Client: My target is dihydroneopterin aldolase from Pseudomonadota. The site mixes exposed aromatic and aliphatic side chains with acids and arginines, so a minibinder has to cover greasy patches without stranding a charge.

The target sequence: MTGKPARLVATERESAPIVAPVAAYCQVMLDDIPVHADIGVLSAEIGVQQPLFVHVTLDVTPPEADELVQTFDYRGIHAAAQALGQERIALIETFARRLAEHCLADRRVMVAEVRVDKPRAIPGSMARTRIRLTRSA

The starting binder: MSEEESLNPDGESPFERMKRVYQRRYGRLNEEALRLLEEIYNSEVSDPAYKEKLEEFSRALERQ

In silico complex, binder last:
């Protein structure tokens, strides 16, 4: 027992052992983005804007410091959704996929989920879609 | 009860959902914006006046 160095005992032991957490993804969520979009497959819908409600959930790598440059800036998502609304897109699924693909262009984004609500797509109801894209290895 | 309320048994009608979404983005809607939103909600896209109503609503949102 005398072979163990006393340095373990002599060190200042005020700090507890650090239990390192496993890696996790931070979620960025931007809900209820209203977009007036030229959307739908019916002839009466072409060239006519309609309300869409867009919701985005991203799993991003957590920032390593409390600095803006190291975190995902969700303000670009709102701008991208508005820009897509200025394009003619037939399907709400396509709108959702293109926005999700836009989000994945940022390498910090590991998973992008986009939901799109089209109010009154059927009289008295709401059509909804959800697409979830993941970054491939 | 309106058709919208019967299709949303969790207590928020589809119209109230639309109103909440716009108010979250633009603040409390004034009387003009709220009237136009209701007109849009009750219109069909095939209505010749629909496009004009939506444009008018967009302008009302920008004014408040």
């Amino acid at each position: 027992m005398t072979g163990k160095p006393a340095r373990l005992v002599a060190t200042e032991r005020e700090s507890a052992p650090i239990v390192a957490p496993v890696a996790a993804y931070c979620q960025v969520m931007l809900d209820d983005i209203p977009v007036h979009a030229d959307i739908g497959v019916l002839s009466a819908e072409i060239g006519v804007q309609q309300p869409l409600f867009v919701h985005v959930t991203l799993d991003v790598t957590p920032p390593e410091a409390d600095e803006l440059v190291q975190t995902f800036d969700y303000r670009g998502i709102h701008a991208a959704a508005q820009a897509l609304g200025q394009e003619r897109i037939a399907l709400i699924e396509t709108f959702a996929r293109r926005l999700a693909e836009h989000c994945l262009a940022d390498r910090r984004v590991m998973v992008a989920e986009v939901r799109v609500d089209k109010p009154r797509a059927i009289p008295g109801s709401m059509a909804r879609t959800r697409i979830r894209l993941t970054r491939s290895a | 009860m309106s058709e919208e309320e019967s299709l949303n048994p969790d207590g928020e009608s589809p119209f109230e959902r639309m109103k909440r979404v716009y108010q979250r983005r633009y603040g409390r809607l004034n009387e003009e914006a709220l009237r136009l939103l209701e007109e849009i909600y009750n219109s069909e896209v095939s209505d010749p006046a629909y496009k004009e109503k939506l444009e008018e609503f967009s302008r009302a949102l920008e004014r408040q």

Consultant: Every structure and outcome here is a computed prediction, with no laboratory measurement behind it. Each trial makes replacements in the working design, the best binder so far, and is compared with it.

Client: What about asparagine in place of Arg24, with serine in place of Tyr50?

Consultant: Predicted affinity is much lower, and no reliable pose emerges. Arg24 pairs with the target's Asp32, and Tyr50 rests on its Val48. Losing either the charge or the ring could be responsible.

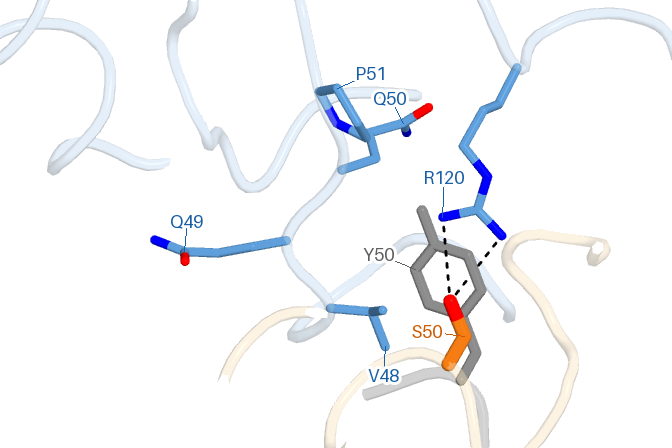
Serine in place of Tyr50 near target Val48, with the old side chain gray, the new one orange and target residues blue. Throughout, dashed lines are the polar contacts of just the one model drawn; the text counts only contacts that most of the models share.

Client: Methionine in place of Arg20, leucine in place of Ser43 and phenylalanine in place of Leu54?

Consultant: The predicted effect is positive, and this becomes the working design. Phe54, in the fourth helix, keeps leucine's contacts with target His36 and Gln49 and adds Gln50 and Pro51, plausibly because a flat ring covers more surface. Leu43 gains a backbone hydrogen bond to target Arg120, while Met20 gives up a salt bridge to Asp32. No single replacement can take the credit.

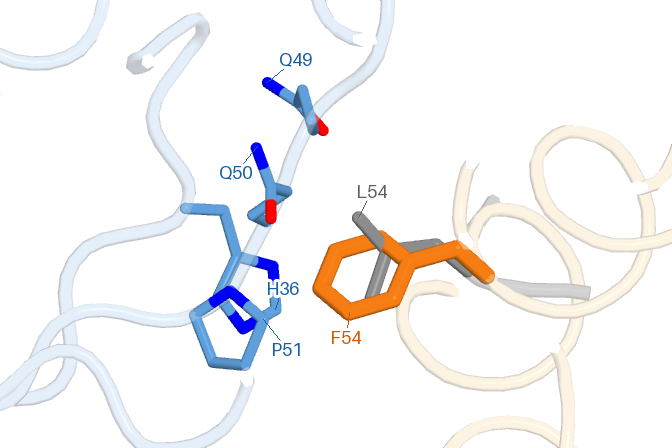
Phenylalanine in place of Leu54, with target His36, Gln49, Gln50 and Pro51.

Client: Lysine in place of both Arg17 and Arg24, and tyrosine in place of Phe54?

Consultant: That is far inferior by the score, with no dependable pose. The arginines form salt bridges with target Asp117 and Asp32 respectively. Lysine keeps the charge but may miss their reach and hydrogen-bond geometry; tyrosine's added hydroxyl is another suspect.

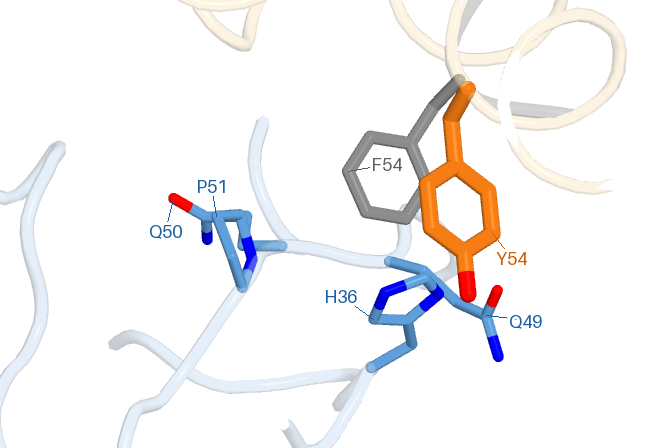
Tyrosine in place of Phe54, overlaid on the earlier pose beside target His36 and Gln49 to Pro51.

Client: Asparagine in place of Pro14 and tyrosine in place of Arg17?

Consultant: The pair is predicted to improve binding, and both carry forward. In the second helix, Pro14 only grazes the target, whereas Asn14 hydrogen-bonds to its Ser125 backbone and lies against Met126. Tyr17 trades the salt bridge to target Asp117 for a hydrogen bond, keeps the His55 and Met126 contacts, and adds Phe53. Removing a positive charge near target Arg128 may also help.

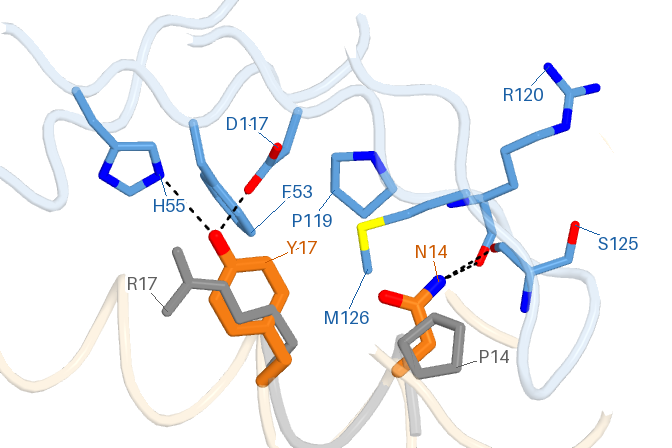
Tyrosine in place of Arg17 and asparagine in place of Pro14, with target Phe53, His55, Asp117, Ser125 and Met126.

Client: Glutamate in place of Pro9 and alanine in place of Val21?

Consultant: Predicted affinity is about the same, so neither is kept. Loop position 9 makes no lasting contact either way. Ala21 still meets target Asp32 and Phe53 but loses Pro34, apparently a tolerable loss here.

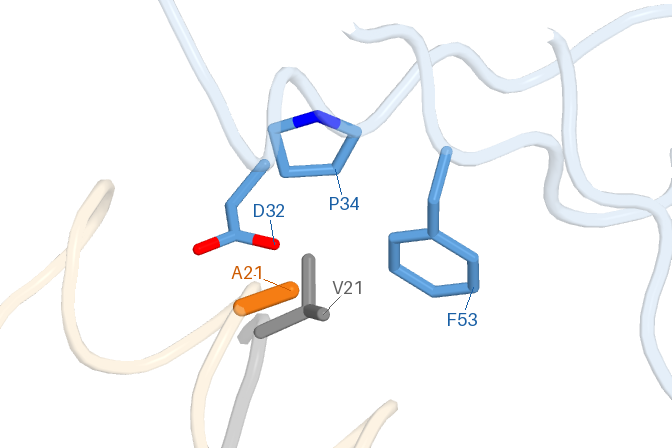
Alanine in place of Val21, facing target Asp32, Pro34 and Phe53.

Client: Glutamate in place of Ser6 and leucine in place of Asn14?

Consultant: This is superior by the score and becomes the working design. Leu14 gives up the hydrogen bond but nestles against target Pro119, Arg120, Ser125 and Met126, suggesting that this patch suits nonpolar packing. Glu6, in the first helix, just brushes target Arg128 and may contribute through its opposite charge.

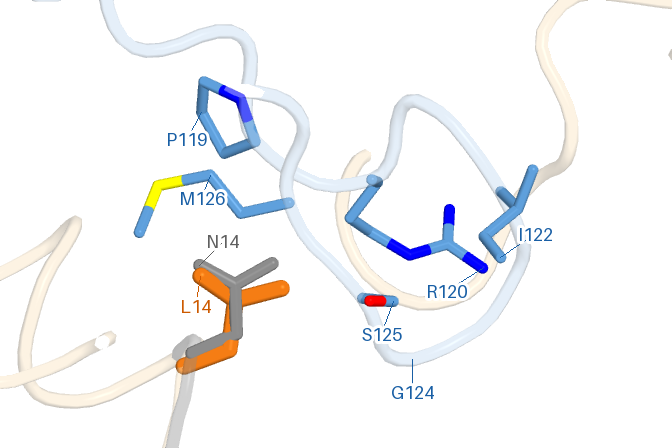
Leucine in place of Asn14, among target Pro119, Arg120, Ser125 and Met126.

Client: Alanine in place of both Glu6 and Val21, and valine in place of Lys19?

Consultant: Predicted affinity is lower. The faint contact with target Arg128 goes, as does position 21's contact with Pro34, although binder Arg25 picks up target His78. Position 19 has no stable contact before or after. Since Ala21 was tolerated earlier, these contacts don't clearly explain the drop.

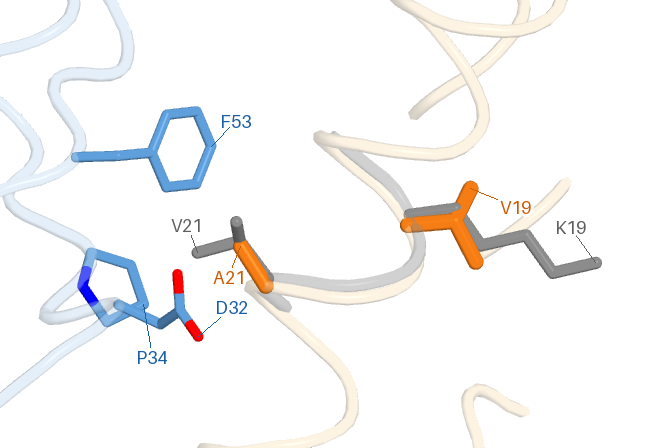
Alanine in place of Val21 and valine in place of Lys19, with target Asp32, Pro34 and Phe53.

Client: Asparagine in place of Leu14, and alanine in place of both Val21 and Lys51?

Consultant: The predicted effect is strongly negative. Asn14 hydrogen-bonds to the target backbone but, of leucine's partners, packs only against Pro119. Ala21 retains just target Phe53, and Ala51 loses the lysine's contact with Val48. The binder shifts, costing Tyr41 its packing on target Arg120 and Phe57 its packing on His36. The losses probably compound.

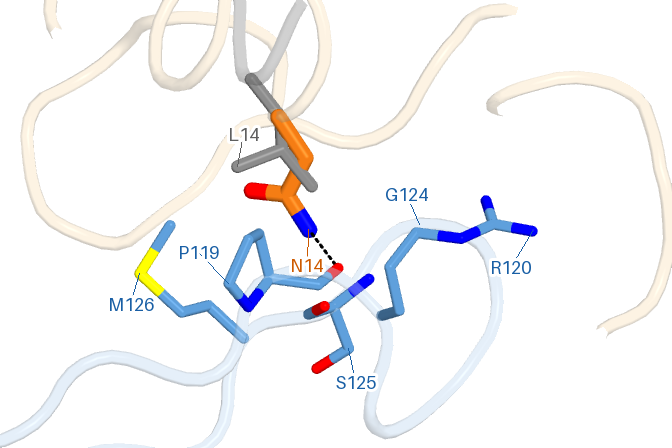
Asparagine in place of Leu14, near target Pro119, Arg120, Ser125 and Met126.

Client: Proline in place of Met18 and valine in place of Phe54?

Consultant: They are predicted to impair binding severely, and the pose becomes uncertain. Met18 covers target Phe53 and Pro119 from within a helix, which proline may disrupt. Valine is probably too short to span the surface under Phe54.

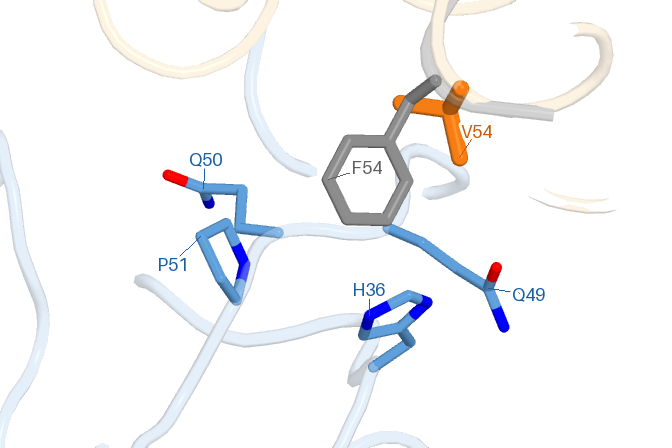
Valine in place of Phe54, overlaid on the earlier pose beside target His36 and Gln49 to Pro51.

Client: Alanine in place of both Glu6 and Val21, with lysine in place of Leu14?

Consultant: Predicted affinity is far lower. Lys14 hydrogen-bonds to the target backbone at Pro119, Ile122 and Ser125, but brings a positive charge close to Arg120, which may repel it. Binder Tyr41 stops packing on that arginine, and the alanines shed target Arg128 and Pro34. New contacts from binder Met18 and Tyr50 don't appear to compensate.

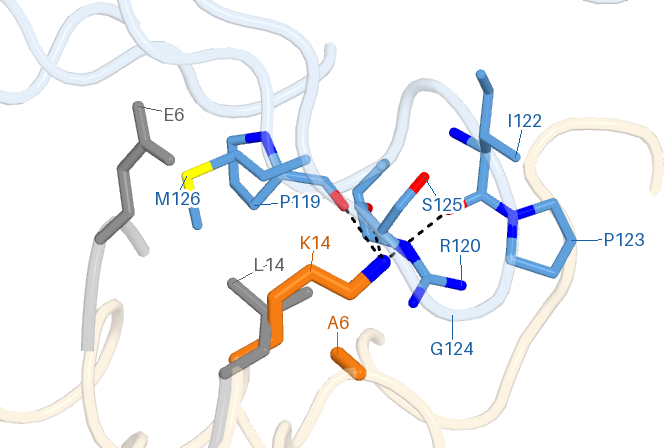
Lysine in place of Leu14 and alanine in place of Glu6, with target Pro119, Arg120, Ile122 and Ser125.

Client: Phenylalanine in place of Leu43 and glutamate in place of Lys51?

Consultant: The result is much inferior by the score, without a trustworthy pose. Leu43 bonds to target Arg120 through its backbone, so a bulkier side chain might disturb the loop. Glutamate reverses the charge of a residue lying on target Val48. The cause remains unresolved.

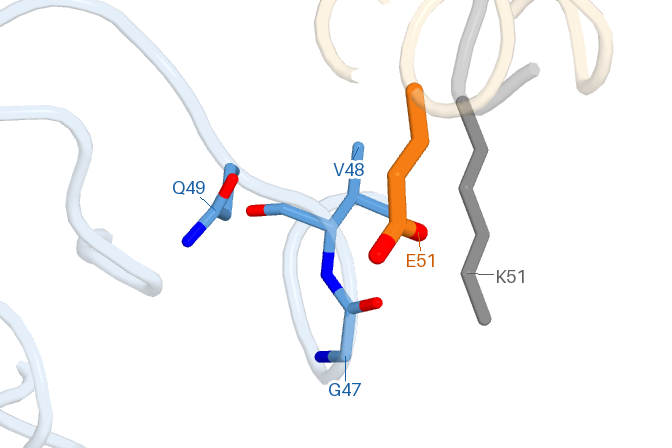
Glutamate in place of Lys51, overlaid on the earlier pose near target Gly47, Val48 and Gln49.

Client: Glutamate in place of Leu14 and histidine in place of Tyr41?

Consultant: The predicted effect is large and negative, with no convincing placement. Both original residues pack against target Arg120. Glutamate could complement that charge, but may sit poorly by Pro119 and Met126, while histidine offers a smaller ring in the third helix.

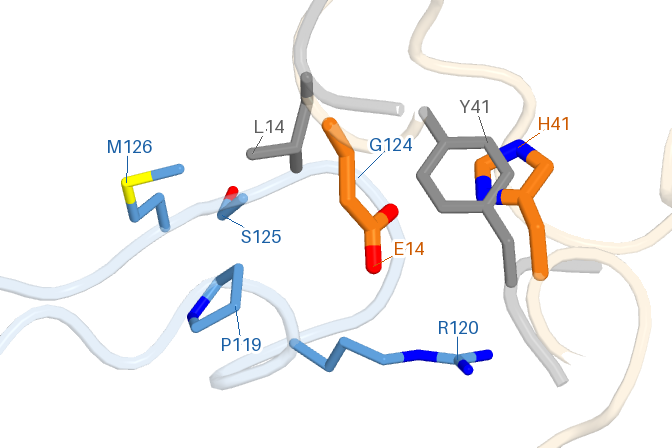
Glutamate in place of Leu14 and histidine in place of Tyr41, with target Pro119, Arg120 and Met126.

Client: Lysine in place of Arg24 and isoleucine in place of Ser46?

Consultant: These are predicted to impair binding greatly, leaving the pose unsettled. Ser46 hardly reaches target Ala44, whereas Arg24 has its salt bridge to Asp32. Every trial replacing Arg24 so far fares badly, which suggests arginine matters, though it never changes alone.

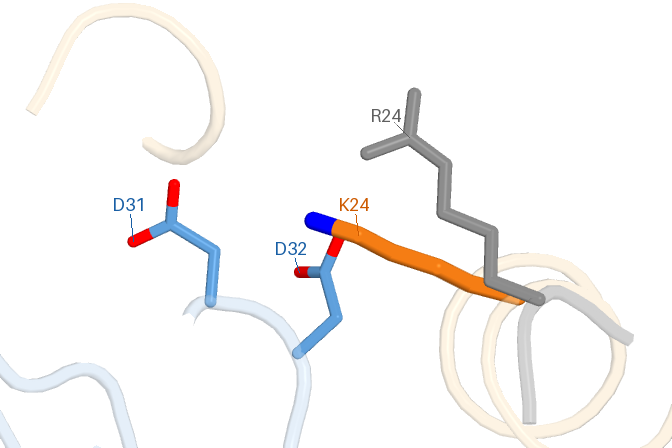
Lysine in place of Arg24, overlaid on the earlier pose beside target Asp31 and Asp32.

Client: Leucine in place of Val45 and alanine in place of Ser58?

Consultant: Predicted affinity is considerably lower. Leu45 keeps target Gln50 but leaves Glu45 and Val48 for Arg120. Ala58 lacks the hydroxyl that bonds to target His36. Binder Leu14, Tyr41 and Phe57 also lose contacts, so the disturbance seems to spread.

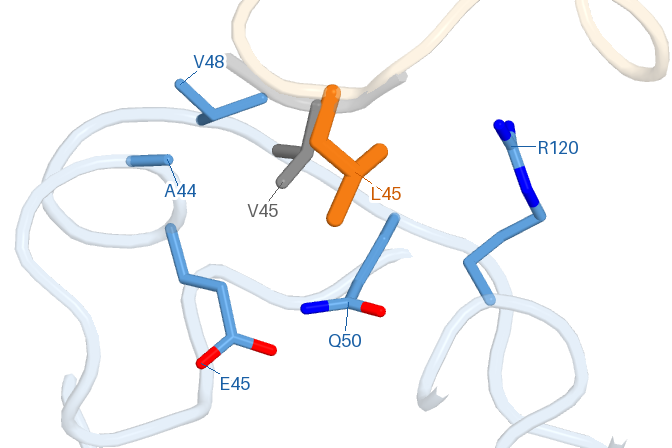
Leucine in place of Val45, with target Glu45, Val48, Gln50 and Arg120.

Client: Lysine in place of Leu14, asparagine in place of Tyr22 and phenylalanine in place of Tyr50?

Consultant: By the score that is far inferior, and no firm pose results. Tyr22 covers target Pro34, His36 and Phe53 and hydrogen-bonds to His36, a double job asparagine probably cannot do. Lys14 again risks repulsion from target Arg120, and Phe50 drops a hydroxyl from the ring beside Val48.

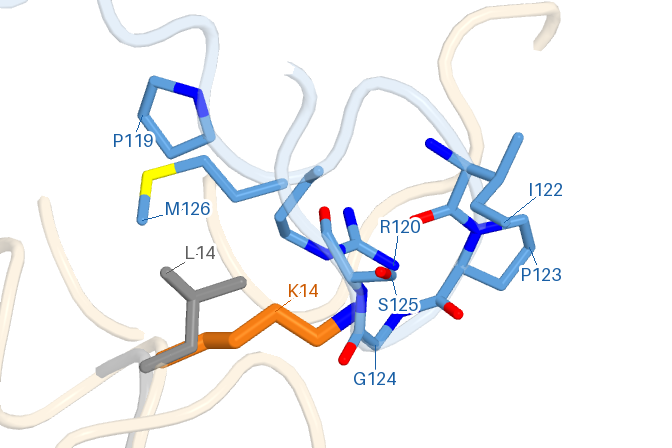
Lysine in place of Leu14, overlaid on the earlier pose near target Pro119 to Met126.

Client: Leucine in place of Asn8, alanine in place of Leu14 and tryptophan in place of Phe54?

Consultant: The predicted effect is sharply negative, with no credible pose. Asn8 has no regular target partner. Alanine likely forfeits much of Leu14's packing, and tryptophan may be too large beside target His36 and Pro51.

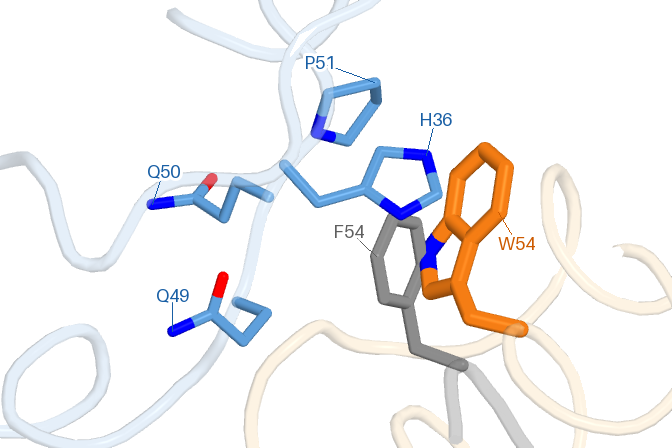
Tryptophan in place of Phe54, with target His36, Gln49, Gln50 and Pro51.

Client: Which design comes out best overall?

Consultant: The one carrying Glu6, Leu14, Tyr17, Met20, Leu43 and Phe54. It is far superior to the start by the score, and its interface is confidently predicted.

Its sequence: MSEEEELNPDGESLFEYMKMVYQRRYGRLNEEALRLLEEIYNLEVSDPAYKEKFEEFSRALERQ

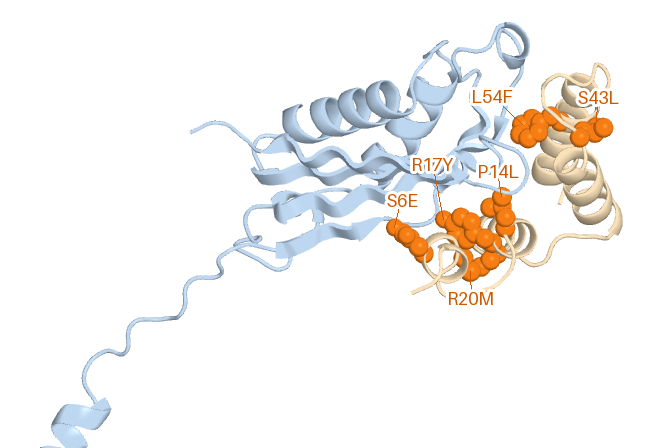
The final complex, with the target pale blue, the binder pale orange and side chains that differ from the start as orange spheres.

Client: So what does this target want from a binder?

Consultant: The predictions favor a second helix that packs closely: leucine at 14 against target Pro119 and Met126, with Tyr17, Met18, Val21 and Tyr22 around target Phe53. The two tyrosines also hydrogen-bond to target Asp117 and His36, and Arg24 pairs with target Asp32.

Binder Tyr41, the Leu43 backbone and Glu44 engage target Arg120, while Val45, Tyr50 and Lys51 cover Val48. At target His36, the predictions favor phenylalanine at 54, alongside Phe57 and the Ser58 hydroxyl.

They argue against charged or very small residues at 14, proline at 18, replacing Arg24 or Tyr22, and resizing Phe54. Because every trial combines replacements, each of these preferences is an inference.